# Designing a minibinder against a Zoogloea NlpC/P60 protein

A tryptophan, flanked in its loop by a histidine and a valine, is the most distinctive residue of this site on an NlpC/P60 family protein from Zoogloea. The effects reported here, structures and outcomes alike, came from a prediction model and might not hold for real binding.

Target sequence: MNPEDGHAANFARKMSSVTSSEYANLSGMMCWDAVMYCALKAGIIDQKKFDRLRGDQDLVALTDFAVAGPNAMYRLEPGNVIDFFEGAQIVHAMLCVGRGLAAGNKNDCVGVGHWVGWEILDLSNSLAWQAAAPDTISAPSPTHGTRLLLVRRCPISYLAYK

Starting binder, 68 residues: MRRRRFFNRAEAKEFIRKARKMSVDSLIRFLANLAENIENSDYYDDDDYDYKEAYKLIAKVLIEKLSA

Folding the sequences together gives this model.
């Protein structure tokens, strides 16, 4: 276990309050940029690397380690990036903060939460996990109709190697 | 091609409610980040998002606070 993963998760949790010092910054970023910002604040990447990587959604898509259902999501360790894919295209990214909870911005992409605002959601209990394809959720979208999204994860500390 | 998403009434109300709790400094930073995202919006597959609408709502709250 890399302690920096825990530091990123702690930052993400602490900054979910609207009065917190970084709420406005996280809430004004794309979902994957906000996740990388947590890595910056945890010391996993430096500012130069953050500036290079921001806006590059393919770099947040780090792995195909599956999250196979709500129980796997509940057991996922804090500091895992959670990526959501429609086919091969990354659609959304969040940061696990433990016990099935994850922080993110623009979370309505996954069928729950708000499209603007850094917030913590209970992914294990709120996502529409598919029984027949356990690593898959059904995500209604006001603008796209219902999407099927694959759920993947990796430790956020993996960004150090990009 | 992108499809713009507008706040529905409930979403706008909740967004404004949260923004009113923020300090002037935080609102200014929020506007700066939203402006940067508006400038860079063509780098996203983001048919669901309209940063301009979020910007307008934050600016409204900032003006309210500065006028009080």
């Amino acid at each position: 276990m890399n302690p920096e993963d825990g530091h990123a998760a702690n930052f993400a949790r602490k900054m979910s309050s609207v009065t917190s010092s970084e709420y406005a910054n996280l809430s004004g970023m794309m979902c994957w940029d906000a996740v990388m910002y947590c890595a910056l604040k945890a010391g996993i990447i430096d500012q130069k690397k953050f500036d290079r990587l921001r806006g590059d959604q393919d770099l947040v898509a780090l792995t195909d380690f599956a999250v196979a259902g709500p129980n796997a999501m509940y057991r996922l360790e804090p500091g895992n990036v959670i990526d959501f894919f429609e086919g091969a295209q990354i659609v959304h990214a969040m940061l696990c903060v433990g016990r099935g909870l994850a922080a993110g911005n623009k979370n309505d992409c996954v069928g729950v939460g708000h499209w603007v605002g850094w917030e913590i959601l209970d992914l294990s209990n709120s996502l529409a996990w598919q029984a027949a394809a356990p690593d898959t959720i059904s995500a209604p979208s006001p603008t796209h109709g219902t999407r099927l999204l694959l759920v993947r994860r990796c430790p956020i500390s993996y960004l150090a190697y990009k | 091609m992108r499809r713009r998403r507008f706040f529905n009434r409930a979403e706008a109300k909740e967004f404004i409610r949260k923004a009113r709790k923020m300090s002037v400094d935080s609102l200014i930073r929020f506007l700066a980040n939203l402006a940067e995202n508006i400038e860079n919006s063509d780098y996203y597959d983001d048919d669901d998002y309209d940063y301009k609408e979020a910007y307008k709502l934050i600016a409204k709250v900032l003006i309210e606070k500065l006028s009080a």

Each mutant was built on and compared with the reference, the best design up to that point. At first this was the starting binder, which the model could not place reliably on the target.

## The binder's helices and connecting loop

The first mutant changed arginine 5 to threonine in helix 1, with leucine 34 to threonine and asparagine 37 to aspartate in helix 2. It was less likely to bind, by the model. It gave up a positive charge and a hydrophobic side chain, but with neither design reliably placed, no contact explained the decline.

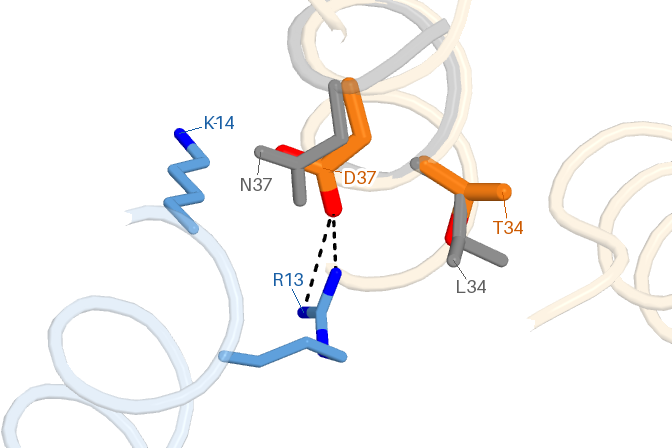
Asparagine 37 to aspartate and leucine 34 to threonine near target Arg13 and Lys14, with the old binder overlaid on the new pose (old side chains gray, new orange, target blue). Only one of the repeated predictions is pictured each time, with dashes for its possible hydrogen bonds; the discussion ignores those that don't recur across predictions.

Changing aspartate 48 to arginine, in helix 3, left the predicted binding about the same. Reversing one charge in this acidic stretch did not settle the binder's position.

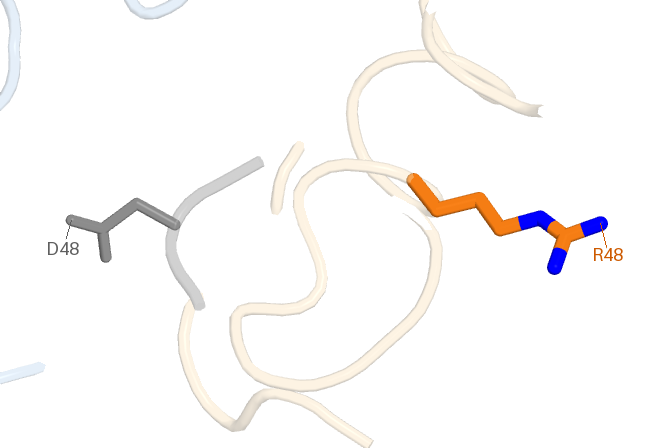
Aspartate 48 to arginine, with the old binder overlaid on the new pose and no target residue near enough to draw.

Serine 26 to arginine in helix 2, tyrosine 44 to threonine in the following loop and aspartate 50 to serine in helix 3 together gave a mutant expected to be a weaker binder. Its placement stayed uncertain, and the cause could not be traced.

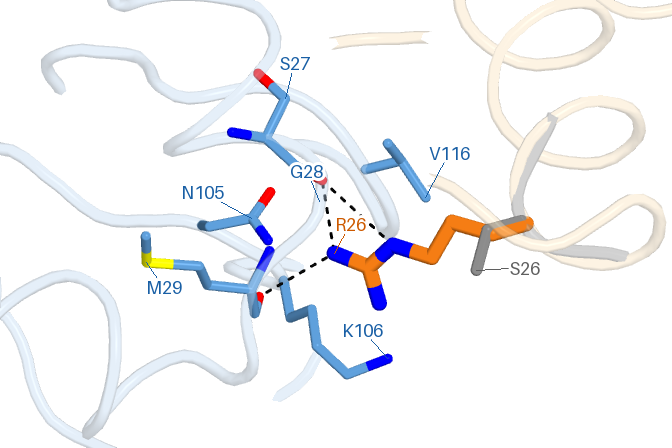
Serine 26 to arginine near target Ser27, Met29 and Lys106, with the old binder overlaid on the new pose.

With arginine 5 to lysine and tyrosine 49 to threonine, the binder was about as likely to bind as before, by the model. Keeping the charge in helix 1 while removing a ring from helix 3 produced no dependable interface.

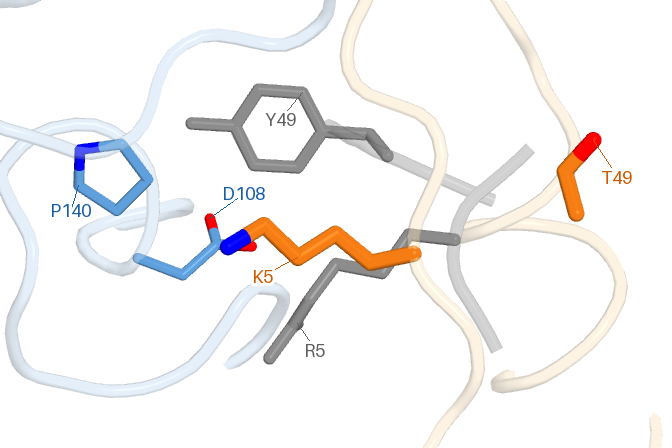
Tyrosine 49 to threonine and arginine 5 to lysine, with target Asp108 and Pro140 and the old binder overlaid on the new pose.

The next mutant combined lysine 21 to valine, serine 26 to glutamate and asparagine 37 to tyrosine, and was expected to bind more weakly. These mutations made helices 1 and 2 more hydrophobic in places and the binder more negative, but there were no trustworthy contacts to interpret.

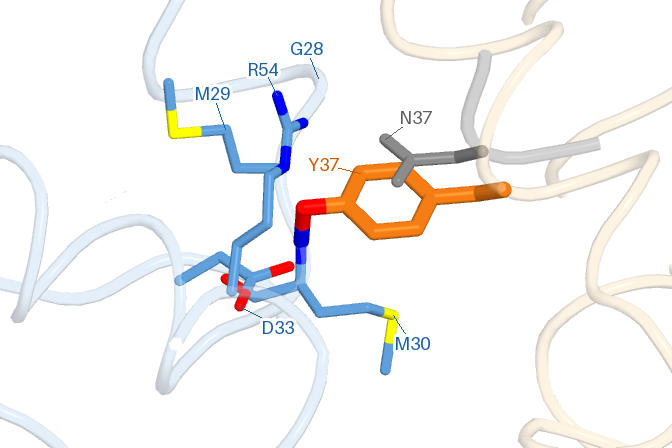
Asparagine 37 to tyrosine near target Gly28, Met29, Met30, Asp33 and Arg54.

Phenylalanine 30 to tyrosine, asparagine 33 to serine and aspartate 45 to glycine made binding less likely, by the model. Glycine can loosen a helix, here the start of helix 3, though without a settled complex that remained a guess.

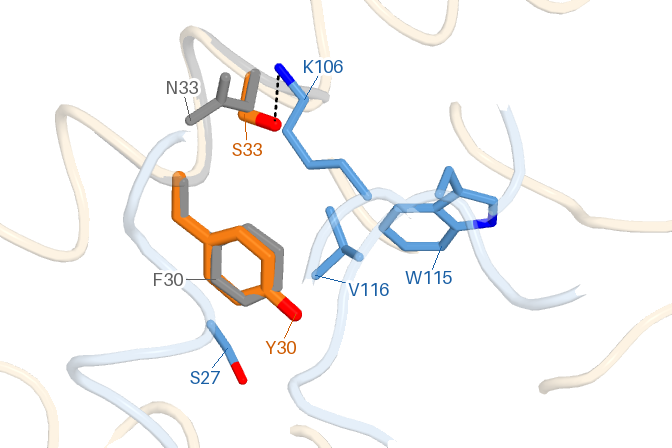
Phenylalanine 30 to tyrosine and asparagine 33 to serine near target Ser27, Lys106, Trp115 and Val116, with the old binder overlaid on the new pose.

Aspartate 47 to glutamate made little difference to predicted binding. The acid in helix 3 gained a little reach, and the binder's position remained unresolved.

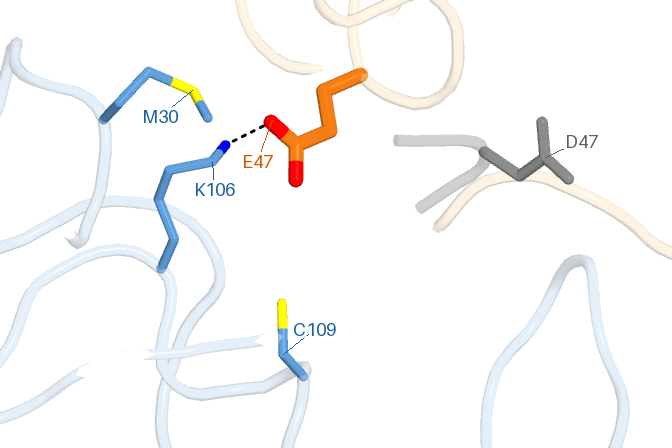
Aspartate 47 to glutamate near target Met30, Lys106 and Cys109.

A mutant carrying arginine 5 to tryptophan, serine 26 to asparagine and phenylalanine 30 to glutamine was expected to be a weaker binder. It added a ring to helix 1 and removed one from helix 2, again with no reliable placement to explain the result.

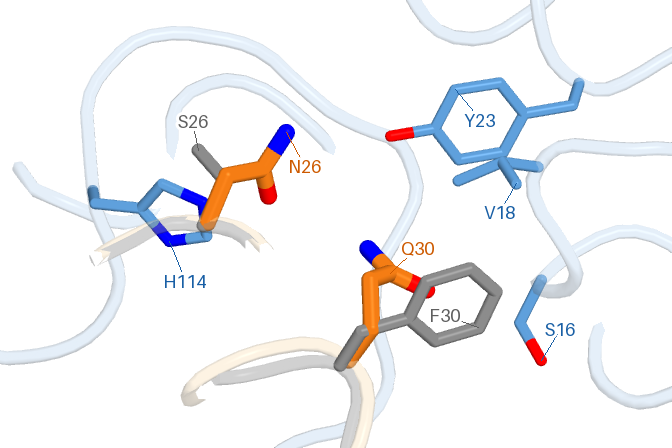
Phenylalanine 30 to glutamine and serine 26 to asparagine near target Val18, Tyr23 and His114, with the old binder overlaid on the new pose.

## Helix 3 and the target's methionines

After aspartate 47 to asparagine, the expected binding was essentially unchanged. Removing this charge did no more to fix the binder in place than lengthening the side chain had. The starting design remained the reference.

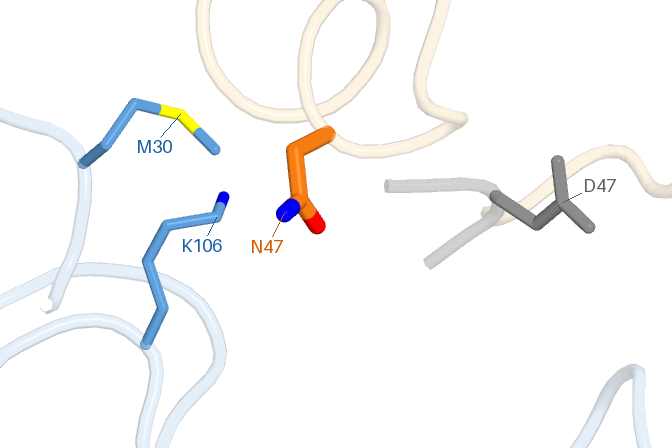
Aspartate 47 to asparagine near target Met30 and Lys106.

Tyrosine 51 to phenylalanine gave a mutant expected to be a far stronger binder, and it became the reference. The model now placed the binder confidently, with Phe51 of helix 3 resting against target Met29, Met30, Lys106 and Val116. Methionine, valine and the carbon stem of lysine make largely nonpolar surroundings. Tyrosine differs only by a hydroxyl, which probably either crowded this spot or would have been buried without a hydrogen-bond partner.

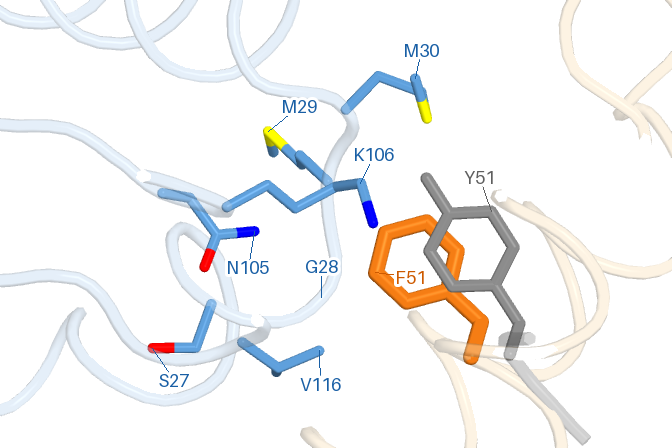
Tyrosine 51 to phenylalanine among target Met29, Met30, Lys106 and Val116.

## Helix 2 and the charged contacts

Phenylalanine 30 to tryptophan, paired with glutamate 36 to histidine, made the binder far less likely to bind, by the model. In the reference, binder Phe30 lay against target Ala24, Ser27, Gly28 and Val116, while binder Glu36 formed a salt bridge with target Arg54. The mutant had no reliable placement. The larger ring may not have fitted, and histidine lacks the negative charge that suits arginine, so either mutation could have been responsible.

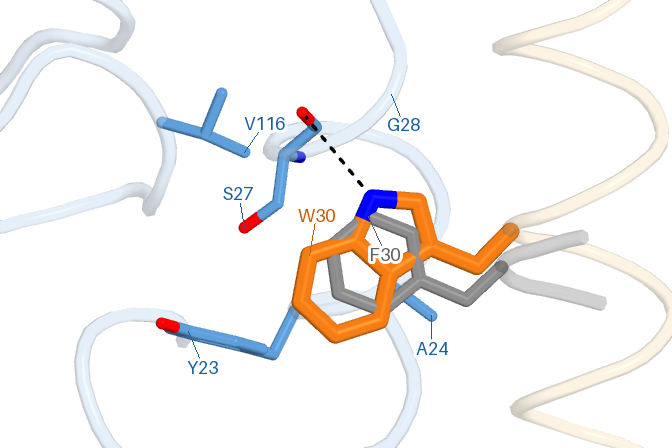
Phenylalanine 30 to tryptophan near target Tyr23, Ala24, Ser27, Gly28 and Val116.

Arginine 29 to asparagine, glutamate 36 to aspartate and aspartate 50 to valine left the binder about as likely to bind, by the model, and were not kept. Binder Arg29 had hydrogen-bonded to the backbone of target Ser21, whereas Asn29 only grazed target Ala24 and Asn25. The shorter acid at position 36 still paired with target Arg54. Binder Val50 kept the contact with target Trp115 but gave up the salt bridge to target Lys106.

Elsewhere, binder Arg5 met target Pro142, and binder Ala54 left target Trp115. Neither the Ser21 bond nor this Lys106 bridge seemed essential, although gains and losses may have cancelled.

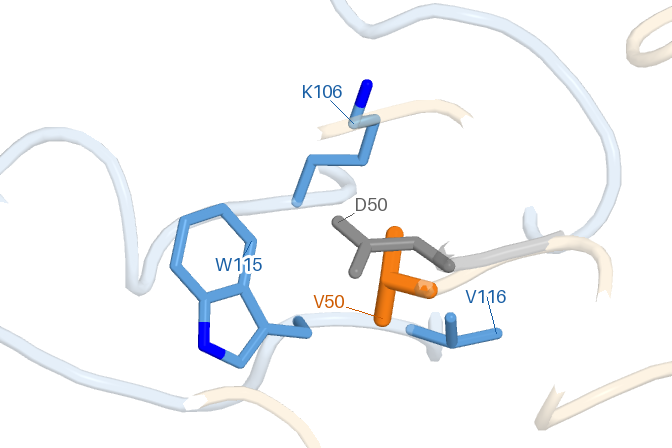
Aspartate 50 to valine near target Lys106, Trp115 and Val116.

## Helix 1, the Trp115 loop and the Ala24 helix

The mutant with glutamate 11 to arginine and tyrosine 43 to tryptophan was expected to be a much weaker binder. Binder Glu11 had lightly touched target Trp115, while Arg11 brushed target Pro142 instead. Position 43 made no lasting target contact with either ring.

Binder Phe6 gained a contact with target His114, but binder Lys18 and Met22 came away from target Val18, and binder Leu34 from target Gly28. This suggested that the binder had shifted, perhaps because of another positive charge in the already basic helix 1. An indirect effect of Trp43 was also possible.

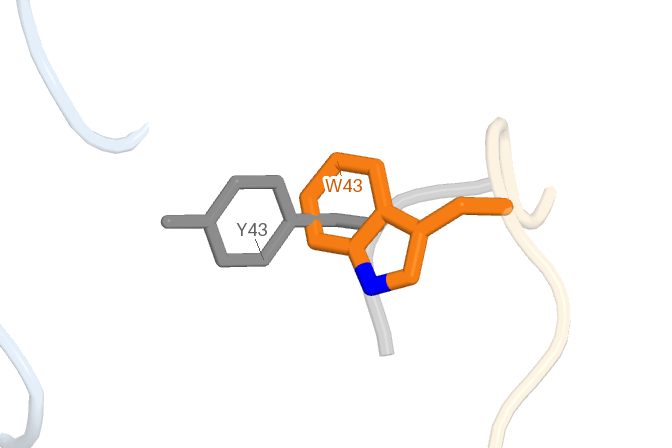
Tyrosine 43 to tryptophan, with the old binder overlaid on the new pose and no target residue near enough to draw.

Combining methionine 22 to leucine, phenylalanine 30 to leucine and glutamate 53 to serine made binding much less likely, by the model. Binder Met22, in the loop after helix 1, had nestled against target Val18, Tyr23 and Ala24, adjoining the patch covered by binder Phe30. Binder Glu53 had only skimmed target Trp115. The mutant could not be placed with confidence. Branched leucines may have matched this surface less well than a flexible methionine and a flat ring, though no mutation was tested alone.

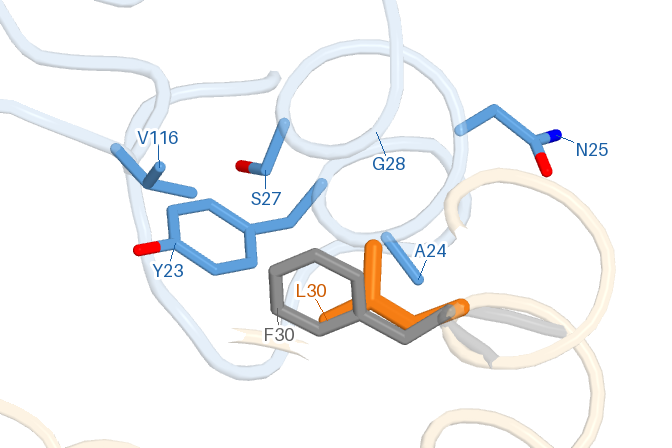
Phenylalanine 30 to leucine near target Tyr23, Ala24, Ser27, Gly28 and Val116, with the mutant overlaid on the earlier pose.

Arginine 2 to glutamate, phenylalanine 6 to glutamate and arginine 29 to glutamine yielded a mutant expected to be a stronger binder, which became the reference. Binder Arg2 had barely reached target Thr143, and Glu2 had no steady partner, nor did position 6 before or after. Binder Gln29 exchanged arginine's bond to target Ser21 for packing against target Ala24 and Asn25 and a hydrogen bond to Asn25.

Binder Glu11 also settled against target Trp115, and binder Asn33 bonded to the backbone of target Ala24, while binder Leu34 lost target Gly28. Glutamine may have fitted the target helix more closely than arginine or asparagine, but the binder's reduced positive charge could also have contributed.

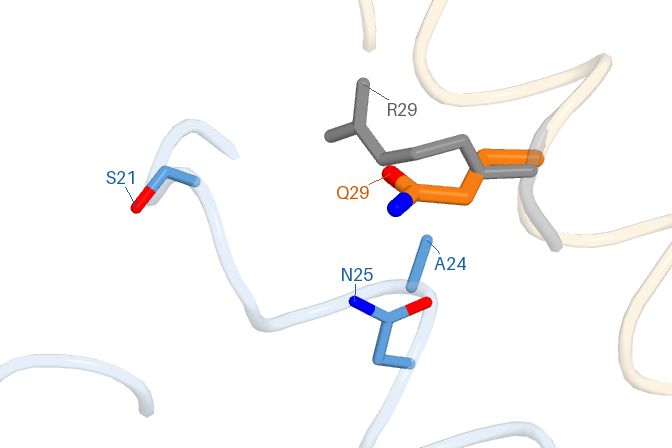
Arginine 29 to glutamine near target Ser21, Ala24 and Asn25.

With glutamine 29 to threonine and asparagine 33 to threonine, the binder was more likely to bind, by the model, and both mutations were kept. Binder Thr29 retained only the packing against target Ala24. Binder Thr33 lost the backbone bond to Ala24, but kept the hydrogen bond to target Asn25 and the contact with target Gly28, and now packed against Asn25 too.

Binder Leu34 regained target Gly28, while binder Phe30 lost target Val116. Since predicted binding improved despite lost hydrogen bonds, the compact threonines may have let the two helices fit together better.

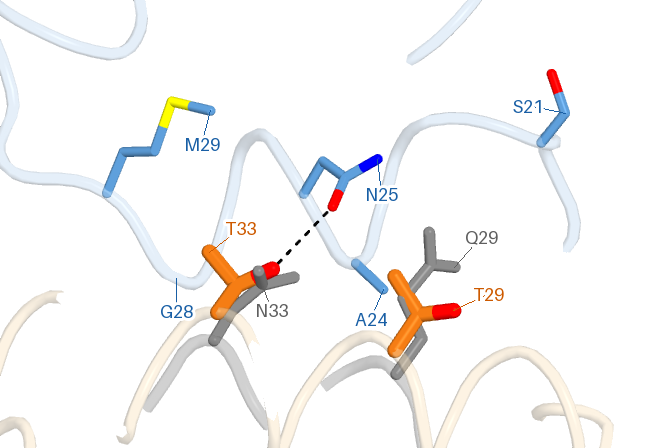
Asparagine 33 to threonine and glutamine 29 to threonine near target Ala24, Asn25 and Gly28.

## The interface as a whole

That mutant was the best overall, confidently placed and expected to be a far stronger binder than the starting design. It carried Glu2, Glu6, Thr29, Thr33 and Phe51.

Final sequence: MERRREFNRAEAKEFIRKARKMSVDSLITFLATLAENIENSDYYDDDDYDFKEAYKLIAKVLIEKLSA

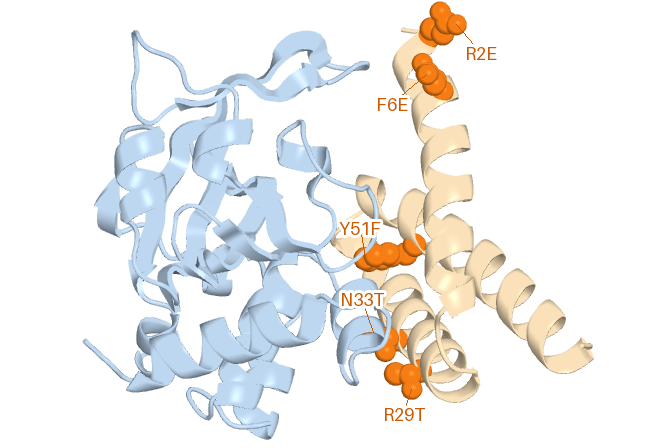
The final complex, with the target pale blue, the binder pale orange and side chains that differ from the start as orange spheres.

The predictions favored, most clearly, phenylalanine at binder position 51, against target Gly28, Met29, Met30, Lys106 and Val116. Around it, binder Phe7, Phe15, Ala54 and Leu57 gave target Trp115 nonpolar cover, and binder Glu11 hydrogen-bonded to target His114 and Trp115. Binder Tyr44 lay against target Met30, Trp32 and Gly55. Several of these positions were never varied, so their importance was inferred from contacts alone.

Along the target's Ala24 helix, the model preferred binder Met22 and Phe30, with compact threonines at positions 29 and 33. Acids suited the target's positive charges: glutamate or aspartate at binder position 36 for Arg54, and binder Asp47 and Asp50 for Lys106. Asp50 also sat near the like charge of target Asp108 and appeared replaceable.

The predictions argued most directly against tyrosine at position 51. They also discouraged replacing Phe30 or Met22, removing the acid at 36 and placing arginine at 11, although each of those was tested only alongside other mutations.